# An antibody Fv against the flagellar export chaperone FliS

The starting design was an antibody Fv seated against a mostly helical surface of FliS, a flagellar export chaperone from Sporosarcina. All structures and outcomes here were computed, and none was confirmed by experiment.

Target sequence: MITVKQAATAYRKMNATSLPPLTAVCQALAAIDEKLDEAHHYLEQSDEQWRDGLLKAQQLIFELMAMTNATSIEGERLLTLYIYANQTLVTSSLKADASGILEVQSIVRSLHADWQHAQKKQVLTPYI

Starting design: VH: QVQLQESGPGLVKPSETLSLTCTVSGFSVKDYSWHWVRQAPGKGLEWLGVIAKNGDTYYNTPFTSRLTISVDTSKNQFSLKLSSVTAADTAVYYCARMDRSPFDHWGQGTLVTVSS VL: EIVLTQSPDFQSVTPKEKVTITCRASQSVYYLLHWYQQKPDQSPKLLIKHANKLESGIPSRFSGSGSGTDFTLTINSLEAEDAATYYCQQSLKSPETFGQGTKLEIK

Predicted structure:
């Protein structure tokens, strides 16, 4: 299991060493999903660790935003989804609300599936 | 204040090329994606295409062989050329800016009539 | 292509009443659904962005809700100036698509 900070650091190192961006994006999406799943479980248990899970998920979302090329049509759309995800987690944190966590998790899982499919074919998704 | 203004001929003969220019003020044309949308009289809105910040274009399927969208950063303009027009291309043509999804700024629209 | 289907196509409504217009997408567009108002001989005007965010300068009687495939535009306490055609639009995928429009008239 990769922490939010470890995933962000690994992504930057992979870019510097010419690892495929597709692999780094897939790893970040998987890490976000994991942190949101943990946060949801902690929230159901009234365990304040859910806040830390949301914060780590948001840090990974910011790293995905930083790696997104917003000059392309596909990059603009991806960036818009990341911004929405972050705003939703901010609202969920303020309201202690599971519904926003689950909505963001659904978006992340859908994106992860798209990126996994592209990774298996060894082509960039049209979303970069 | 941001303004978009369409300009070009209001009448075009069948089989010729429809050519329109959108002049942008208040923002640099290089900083956004720019779109063309049209509306035939009494009909709904039809998206034609986009030019992205990086210069990439995407054209709606019916127009892929006839449509060209381009940008001129020195004049702060972007333009549309639609070749081989017919009466079906008679419409009000709008230029529009997209900023993080919605069309937040529209030109006033210009009617182009395709007639002999 | 993502098809947006609005309902109703046309509605005649008494002033001060609540109006509801729906938009259904053929596949999920998450929150990337926007609403526009177009009065006769005018350009479309953005009302609601990202499903539920009111655009600056738009009266608070306008609101939006929904996510995924089902979206609603609501006008509370309709006013005479609200007579217009309303369009939904998705921005998830090219080609950008609009609903067919809902024409709203005031009795």
């Amino acid at each position: 299991m990769i922490t939010v900070k470890q995933a962000a650091t690994a992504y930057r190192k992979m870019n510097a060493t010419s690892l495929p961006p597709l692999t780094a994006v897939c790893q970040a999406l998987a890490a976000i999903d994991e942190k949101l799943d943990e946060a949801h479980h902690y929230l159901e248990q009234s365990d304040e660790q859910w806040r830390d899970g949301l914060l780590k998920a948001q840090q990974l979302i910011f790293e995905l935003m930083a790696m997104t090329n917003a000059t392309s049509i596909e990059g603009e759309r991806l960036l818009t989804l990341y911004i929405y995800a972050n705003q939703t987690l901010v609202t969920s944190s303020l309201k202690a609300d599971a519904s926003g966590i689950l909505e963001v998790q659904s978006i992340v899982r859908s994106l992860h599936a798209d990126w996994q499919h592209a990774q298996k074919k060894q082509v960039l998704t049209p979303y970069i | 204040q941001v303004q978009l203004q369409e300009s070009g001929p209001g009448l075009v003969k069948p089989s010729e090329t429809l050519s329109l220019t959108c002049t942008v003020s208040g923002f640099s044309v290089k900083d956004y994606s720019w779109h063309w949308v049209r509306q035939a009289p009494g009909k709904g809105l039809e998206w034609l295409g986009v030019i992205a910040k990086n210069g990439d274009t995407y054209y709606n399927t019916p127009f892929t062989s006839r449509l060209t969208i381009s940008v001129d950063t020195s004049k702060n303009q972007f333009s549309l050329k639609l070749s081989s027009v017919t009466a079906a291309d008679t419409a009000v043509y709008y230029c529009a800016r997209m900023d993080r999804s919605p069309f937040d700024h529209w030109g006033q629209g210009t009617l182009v009539t395709v007639s002999s | 292509e993502i098809v947006l289907t609005q309902s109703p196509d046309f509605q005649s409504v008494t002033p001060k009443e609540k109006v509801t217009i729906t938009c259904r997408a053929s596949q999920s567009v998450y929150y990337l659904l926007h609403w526009y108002q177009q009065k006769p001989d005018q350009s479309p005007k953005l009302l609601i962005k990202h499903a539920n965010k009111l655009e600056s300068g738009i009266p608070s009687r306008f609101s939006g809700s929904g996510s995924g495939t089902d979206f609603t535009l609501t006008i509370n306490s309709l006013e005479a100036e609200d007579a217009a055609t309303y369009y939904c639009q998705q921005s998830l995928k090219s080609p950008e698509t609009f609903g067919q429009g809902t024409k709203l008239e005031i009795k």

Binder residues carry the prefix H: (heavy chain) or L: (light chain), and target residues carry none. Numbering is sequential along each chain.

The heavy chain held a target loop and the adjoining helix. H:Asn54 made a backbone hydrogen bond with Thr71, while H:Val50, H:Ala52 and H:Tyr58 gathered around Ile73. Glu76 formed a hydrogen bond with H:Ser33 and a salt bridge with H:Lys53.

The light chain engaged Arg77 through a hydrogen bond with L:Ser94 and a salt bridge with L:Glu96. L:Tyr30, L:Tyr31 and L:Leu32 covered a largely nonpolar patch comprising Thr80, Leu81, Tyr84, Ile107 and Ser110. Each mutant was made from, and compared with, the best design so far, called the reference.

## L:Tyr31Met/L:Leu32Gly

The mutations L:Tyr31Met/L:Leu32Gly were predicted to make little difference to binding, and the starting design remained the reference. In CDR-L1, methionine kept the tyrosine's contact with Tyr84 but gave up Leu81 and a hydrogen bond to the Thr80 backbone. Glycine lost the leucine's hold on Thr80 and Leu81. The contacts did not explain why these losses were tolerated.

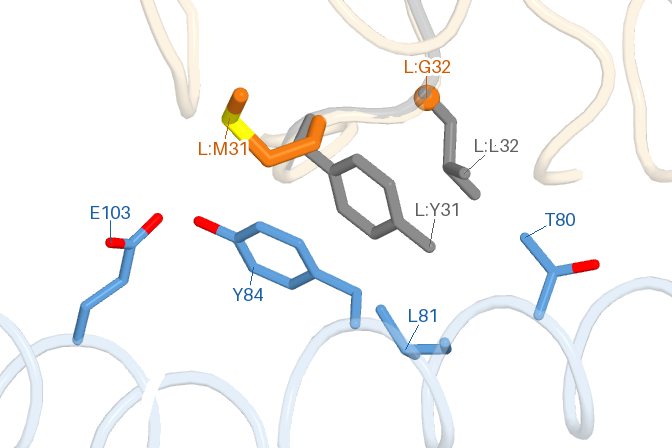
L:Tyr31Met/L:Leu32Gly beside Thr80, Leu81, Tyr84 and Glu103, with old side chains gray, new ones orange and target residues blue. Only one of the repeated predictions is pictured each time, with dashes for its possible hydrogen bonds; the discussion ignores those that don't recur across predictions.

## L:Ser91Glu

Carrying L:Ser91Glu, the Fv was expected to bind more weakly than the reference. This CDR-L3 serine had only grazed Arg77. A glutamate might seem a natural partner for arginine, but the mutant could not be placed reliably on the target. Possibly the site lacked room for a longer, charged side chain.

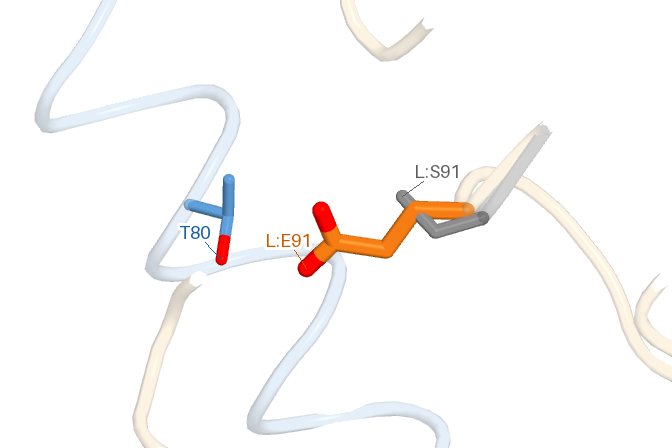
L:Ser91Glu near Thr80, with the mutant laid onto the earlier design's pose.

## L:Tyr31Asn/L:Glu96Asp

The L:Tyr31Asn/L:Glu96Asp mutant looked like a better binder in the prediction and became the reference. Asparagine retained only the contact with Tyr84, while aspartate preserved the salt bridge from CDR-L3 to Arg77. Shorter by one methylene, aspartate may have held the charge in place with less conformational freedom to lose, although neither mutation was examined alone.

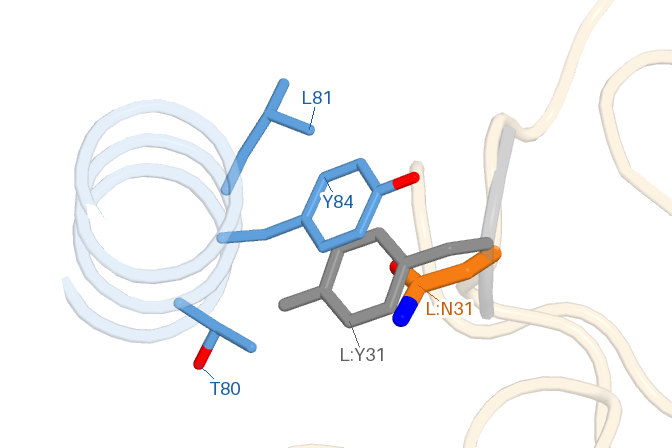
L:Tyr31Asn beside Thr80, Leu81 and Tyr84.

## L:Lys93Pro/L:Asp96Ser

Predicted binding after L:Lys93Pro/L:Asp96Ser was greatly reduced. Proline lay against Arg77, which the lysine had scarcely reached, and the L:Leu92 backbone gained a hydrogen bond to that arginine. Serine, however, lost the salt bridge, and the hydrogen bond from L:Ser94 also disappeared. The new neutral contacts probably could not replace a complementary charge.

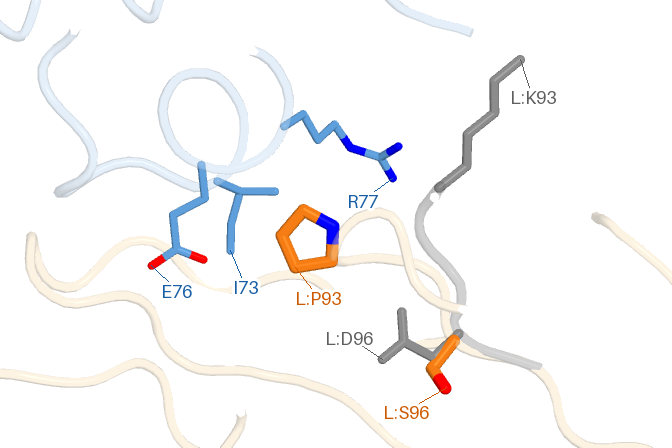
L:Lys93Pro/L:Asp96Ser near Ile73, Glu76 and Arg77, with the old binder laid onto the new pose.

## H:Lys30Ser/L:Tyr30His

The pair H:Lys30Ser/L:Tyr30His seemed to help modelled binding, and both mutations were carried forward. The CDR-H1 position made no lasting target contact as either lysine or serine. In CDR-L1, the smaller histidine ring rested on Leu81 and Ile107, as tyrosine had. These contacts neither explained the gain nor showed which mutation supplied it.

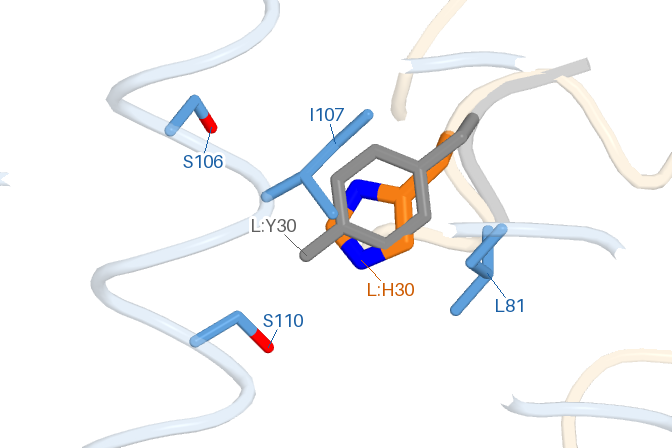
L:Tyr30His beside Leu81, Ser106, Ile107 and Ser110.

## H:Ala52Ile/H:Tyr58Ala

According to the structural model, H:Ala52Ile/H:Tyr58Ala sharply decreased binding. In CDR-H2, isoleucine still met Ile73, while removal of the tyrosine ring ended faint contacts with Gln6 and Ile73. The Fv shifted, bringing L:Lys93 against Tyr127 but separating H:Ser33 from Glu76 and H:Asn54 from Thr71. Added bulk, the missing ring or both may have unseated these hydrogen bonds.

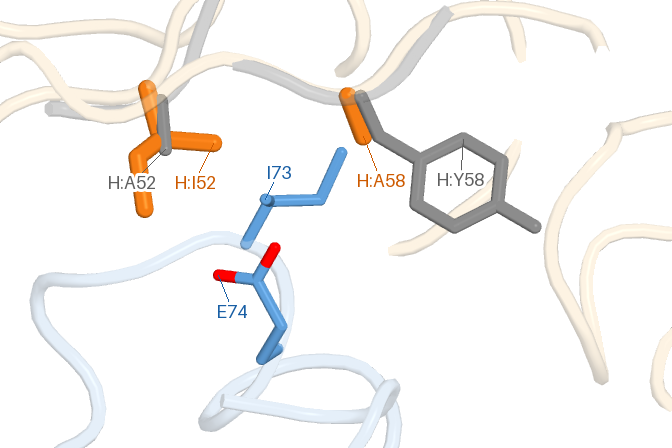
H:Ala52Ile/H:Tyr58Ala near Ile73 and Glu74, with the old binder laid onto the new pose.

## H:Arg100Ile

H:Arg100Ile was predicted to make the Fv bind far worse. The CDR-H3 arginine had brushed Glu76, Leu79, Thr80 and Ile83, whereas isoleucine settled against Thr80. Such light contacts did not readily account for so large a loss. The positive charge may have mattered near Glu76, since electrostatic attraction extends beyond direct contact.

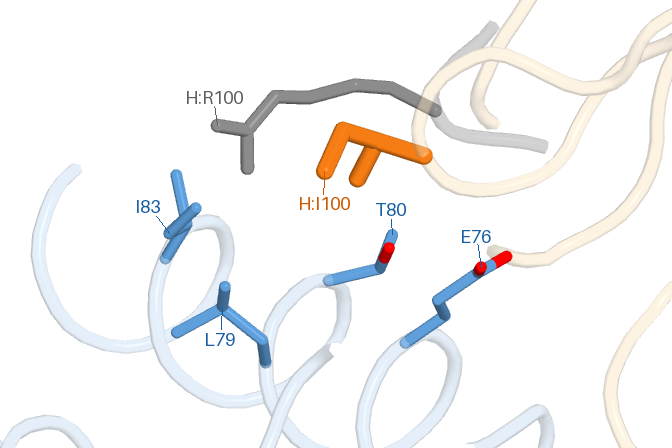
H:Arg100Ile beside Glu76, Leu79, Thr80 and Ile83.

## H:Ser101Leu

With H:Ser101Leu, the Fv was computed to be a stronger binder, and it became the reference. The CDR-H3 serine had hardly reached Thr80, but leucine lay across Glu76, Arg77 and Thr80. H:Tyr58 also closed against Ile73 and Glu74, hydrogen bonding to the latter. Even charged residues offer nonpolar surface along their carbon stems, and leucine plausibly filled a gap over that surface.

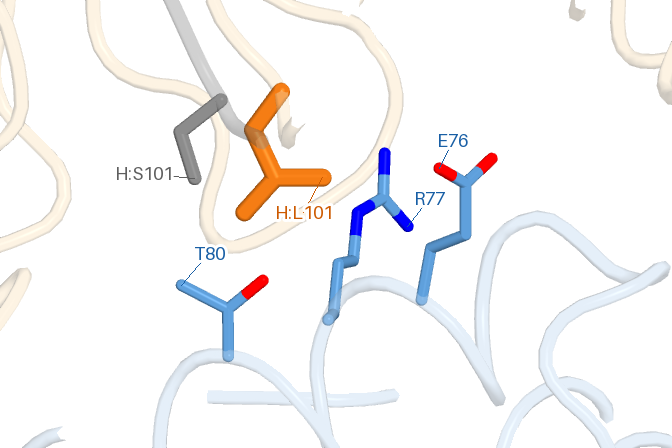
H:Ser101Leu beside Glu76, Arg77 and Thr80.

## H:Leu101Tyr/L:Asn31Phe

As modelled, H:Leu101Tyr/L:Asn31Phe looked much weaker than the reference. Phenylalanine added Thr80, Leu81 and Ile107 to the contact with Tyr84, and H:Lys53 regained its starting salt bridge to Glu76. Yet tyrosine kept none of the leucine's contacts, H:Tyr58 left Glu74, and L:His30 left Leu81. The wider reach of phenylalanine apparently did not offset these losses.

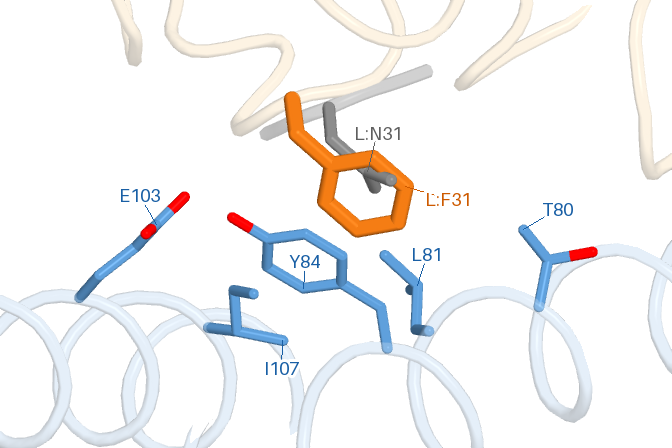
L:Asn31Phe among Thr80, Leu81, Tyr84, Glu103 and Ile107.

## H:Tyr58Ala/L:Asp96Tyr

After H:Tyr58Ala/L:Asp96Tyr, computed binding fell steeply. Alanine touched Ile128 in place of Ile73 and Glu74. The new tyrosine offered Arg77 a hydrogen bond where there had been a salt bridge, and L:Ser94 lost its own bond to that residue. H:Lys53 paired with Glu76, but two sites had been disturbed, and either could have caused the decline.

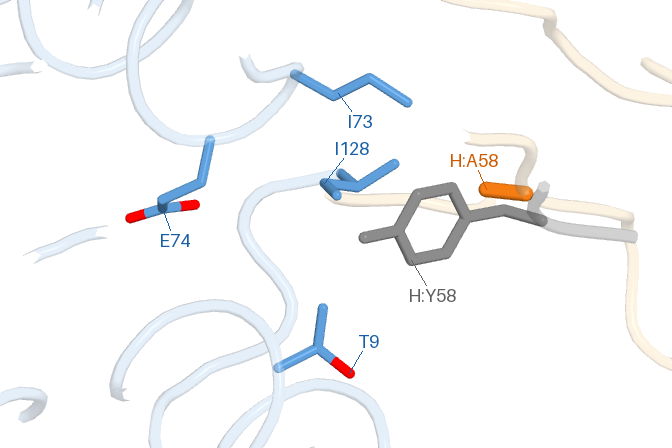
H:Tyr58Ala with Thr9, Ile73, Glu74 and Ile128.

## H:Leu101Phe

H:Leu101Phe appeared to hurt predicted binding severely. Phenylalanine met Glu76 and Arg77 but no longer Thr80, and the L:Leu92 backbone lost its hydrogen bond to Arg77, although H:Lys53 again bridged to Glu76. This single mutation suggested that hydrophobicity was not enough: a broad, rigid ring probably fitted less well than branched leucine.

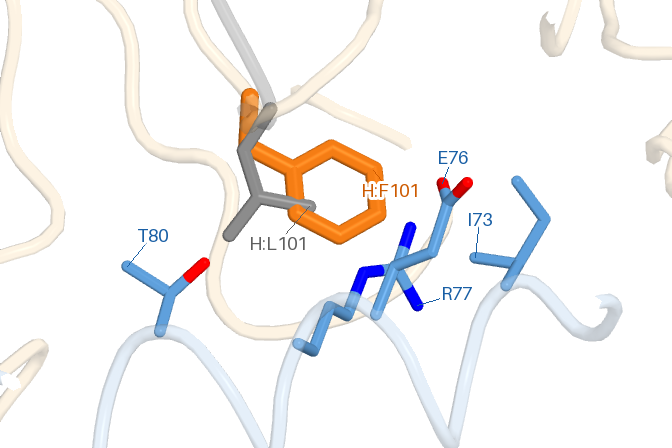
H:Leu101Phe beside Ile73, Glu76, Arg77 and Thr80.

## L:Leu32Glu/L:Ser94Gly

In the model, L:Leu32Glu/L:Ser94Gly greatly decreased binding. Glutamate only skimmed Thr80 and Leu81, where leucine had nestled, and glycine lost the serine's hydrogen bond to Arg77. The contact of L:His50 with Thr80 and the bond from L:Leu92 to Arg77 vanished too. Because an earlier pair had tolerated removal of L:Leu32, likelier causes were a charge beside nonpolar Leu81 or a loosened CDR-L3.

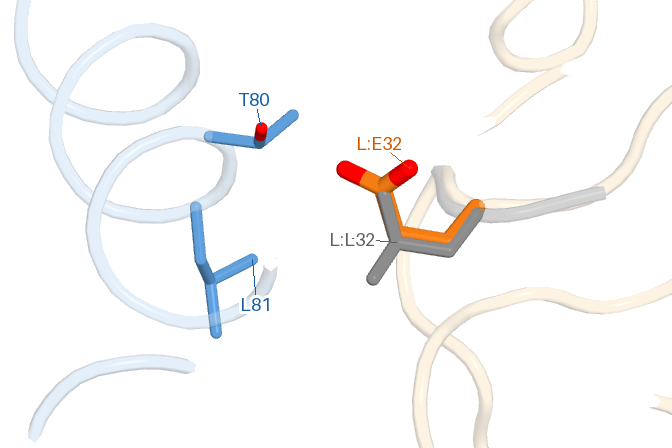
L:Leu32Glu beside Thr80 and Leu81.

## L:His30Val/L:Asp96Asn

L:His30Val/L:Asp96Asn made the Fv bind worse in the prediction. Valine maintained contact with Leu81 and Ile107 and added Tyr84. Asparagine, similar to aspartate in size but uncharged, kept only a marginal contact with Arg77. The missing salt bridge was the more evident explanation, though the pair did not isolate it.

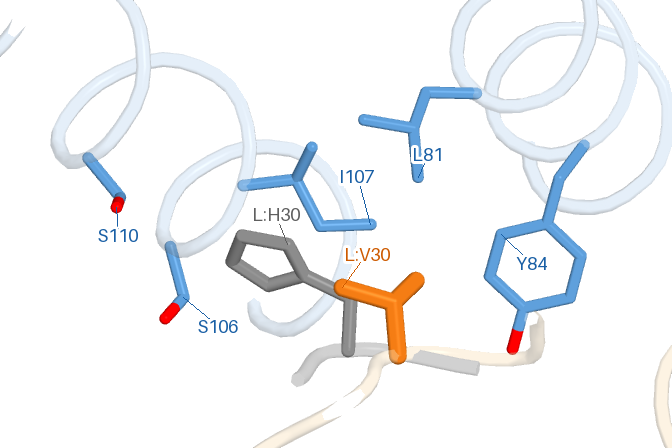
L:His30Val beside Leu81, Tyr84, Ser106, Ile107 and Ser110.

## L:Ser94Thr

Carrying L:Ser94Thr, the Fv was expected to bind about as well as the reference, which was retained. Threonine made a hydrogen bond to Arg77, as serine had. The shared hydroxyl presumably did the work, with the extra methyl group bringing no evident cost or benefit.

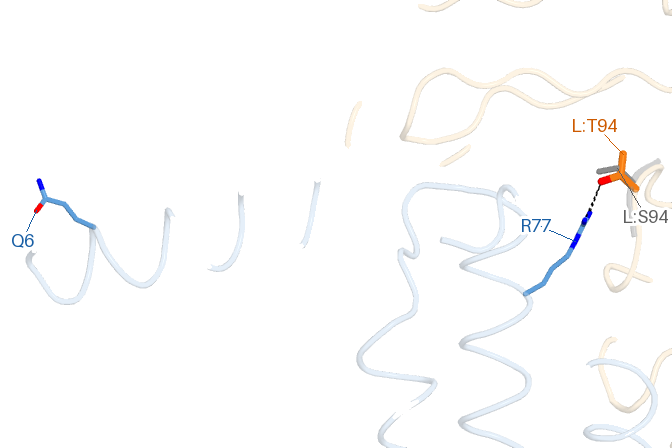
L:Ser94Thr near Gln6 and Arg77.

## H:Pro102Ala/L:His30Phe

The H:Pro102Ala/L:His30Phe mutant looked like a poorer binder in the model. Phenylalanine covered Leu81 and Ile107 as histidine had, and neither proline nor alanine in CDR-H3 steadily touched the target. Elsewhere, H:Tyr58 lost its hold on Ile73 and Glu74. An indirect effect, through a more flexible loop or the larger ring, was plausible.

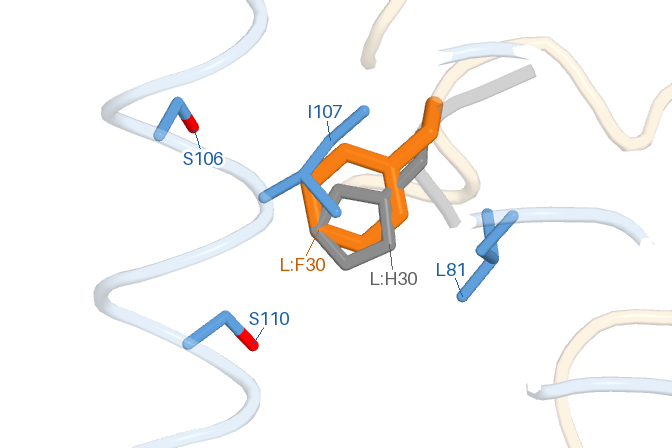
L:His30Phe beside Leu81, Ser106, Ile107 and Ser110.

## H:Leu101Tyr/L:Ser94Gln

Modelled binding after H:Leu101Tyr/L:Ser94Gln was much reduced. Tyrosine again failed to replace leucine on Glu76, Arg77 and Thr80, and glutamine leaned on Arg77 without the serine's hydrogen bond. H:Tyr58 released Ile73 and Glu74, while H:Lys53 gained its bridge to Glu76. The result was consistent with a poor aromatic fit in place of H:Leu101, though glutamine may have contributed.

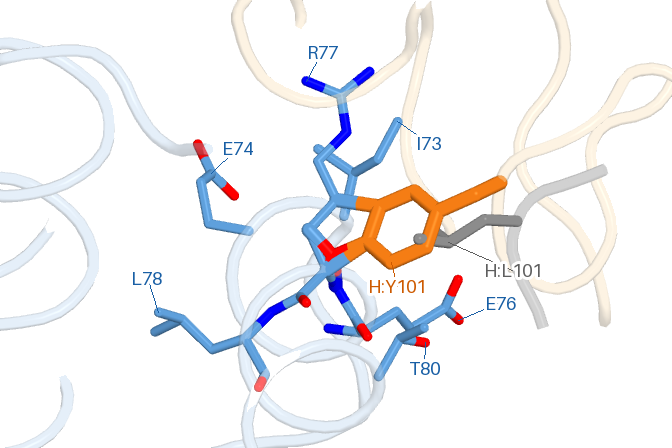
H:Leu101Tyr with Ile73, Glu74, Glu76, Arg77, Leu78 and Thr80.

## H:Met98Tyr/L:His30Val

H:Met98Tyr/L:His30Val seemed very damaging to predicted binding. The CDR-H3 methionine had rested on Ile73, whereas tyrosine merely grazed Glu76 and Arg77. H:Tyr58 also lost Ile73. Valine again added Tyr84 to its site's contacts, and H:Lys53 paired with Glu76. Uncovering Ile73 was a plausible cause, but valine was never examined alone.

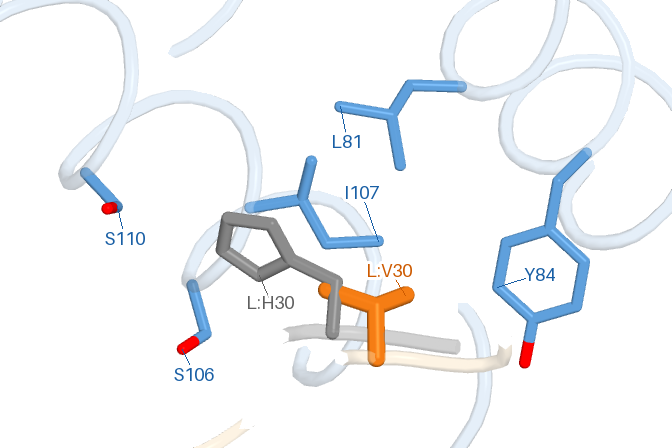
L:His30Val with Leu81, Tyr84, Ser106, Ile107 and Ser110.

## The final design

The best design was the reference established by H:Ser101Leu. It carried H:Lys30Ser/H:Ser101Leu/L:Tyr30His/L:Tyr31Asn/L:Glu96Asp, had a confidently modelled interface, and was predicted to bind far better than the starting design.

Final sequence: VH: QVQLQESGPGLVKPSETLSLTCTVSGFSVSDYSWHWVRQAPGKGLEWLGVIAKNGDTYYNTPFTSRLTISVDTSKNQFSLKLSSVTAADTAVYYCARMDRLPFDHWGQGTLVTVSS VL: EIVLTQSPDFQSVTPKEKVTITCRASQSVHNLLHWYQQKPDQSPKLLIKHANKLESGIPSRFSGSGSGTDFTLTINSLEAEDAATYYCQQSLKSPDTFGQGTKLEIK

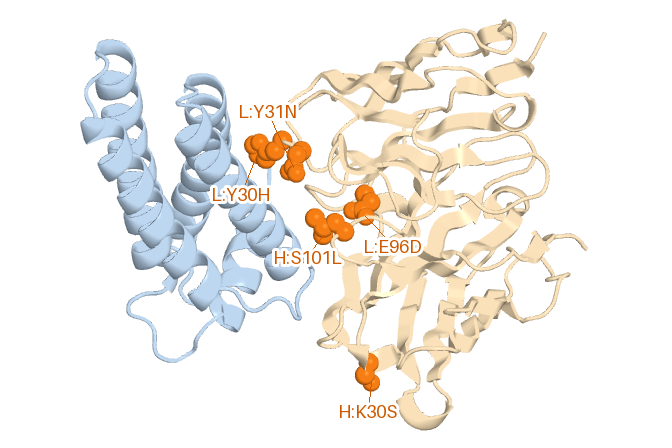
The final complex, with the target pale blue, the binder pale orange and side chains differing from the start as orange spheres.

## What FliS wants from a binder

The predictions favored surrounding Arg77 with a carboxylate at L:96, a small hydroxyl side chain at L:94 and backbone hydrogen bonds from L:Ser91 and L:Leu92. Every mutant that removed the charge at L:96 fared worse, although each carried a second mutation. Across Glu76, Arg77 and Thr80, leucine was preferred at H:101 to both serine and phenylalanine, and arginine was preferred to isoleucine at H:100.

The favored design enclosed Ile73 with H:Val50, H:Ala52, H:Tyr58 and H:Met98, bordered by hydrogen bonds to Thr71, Glu74 and Glu76. Over Leu81, Tyr84 and Ile107, the modest side chains of L:His30, L:Asn31 and L:Leu32 sufficed.

The predictions argued against aromatic rings at H:101 and glutamate at L:91. Less certainly, because the mutations were paired, they disfavored a charge at L:32, added bulk at H:52 or H:98, and removal of the H:Tyr58 ring. An added contact was a poor guide by itself, since the salt bridge from H:Lys53 to Glu76 reappeared in several mutants predicted to bind far worse.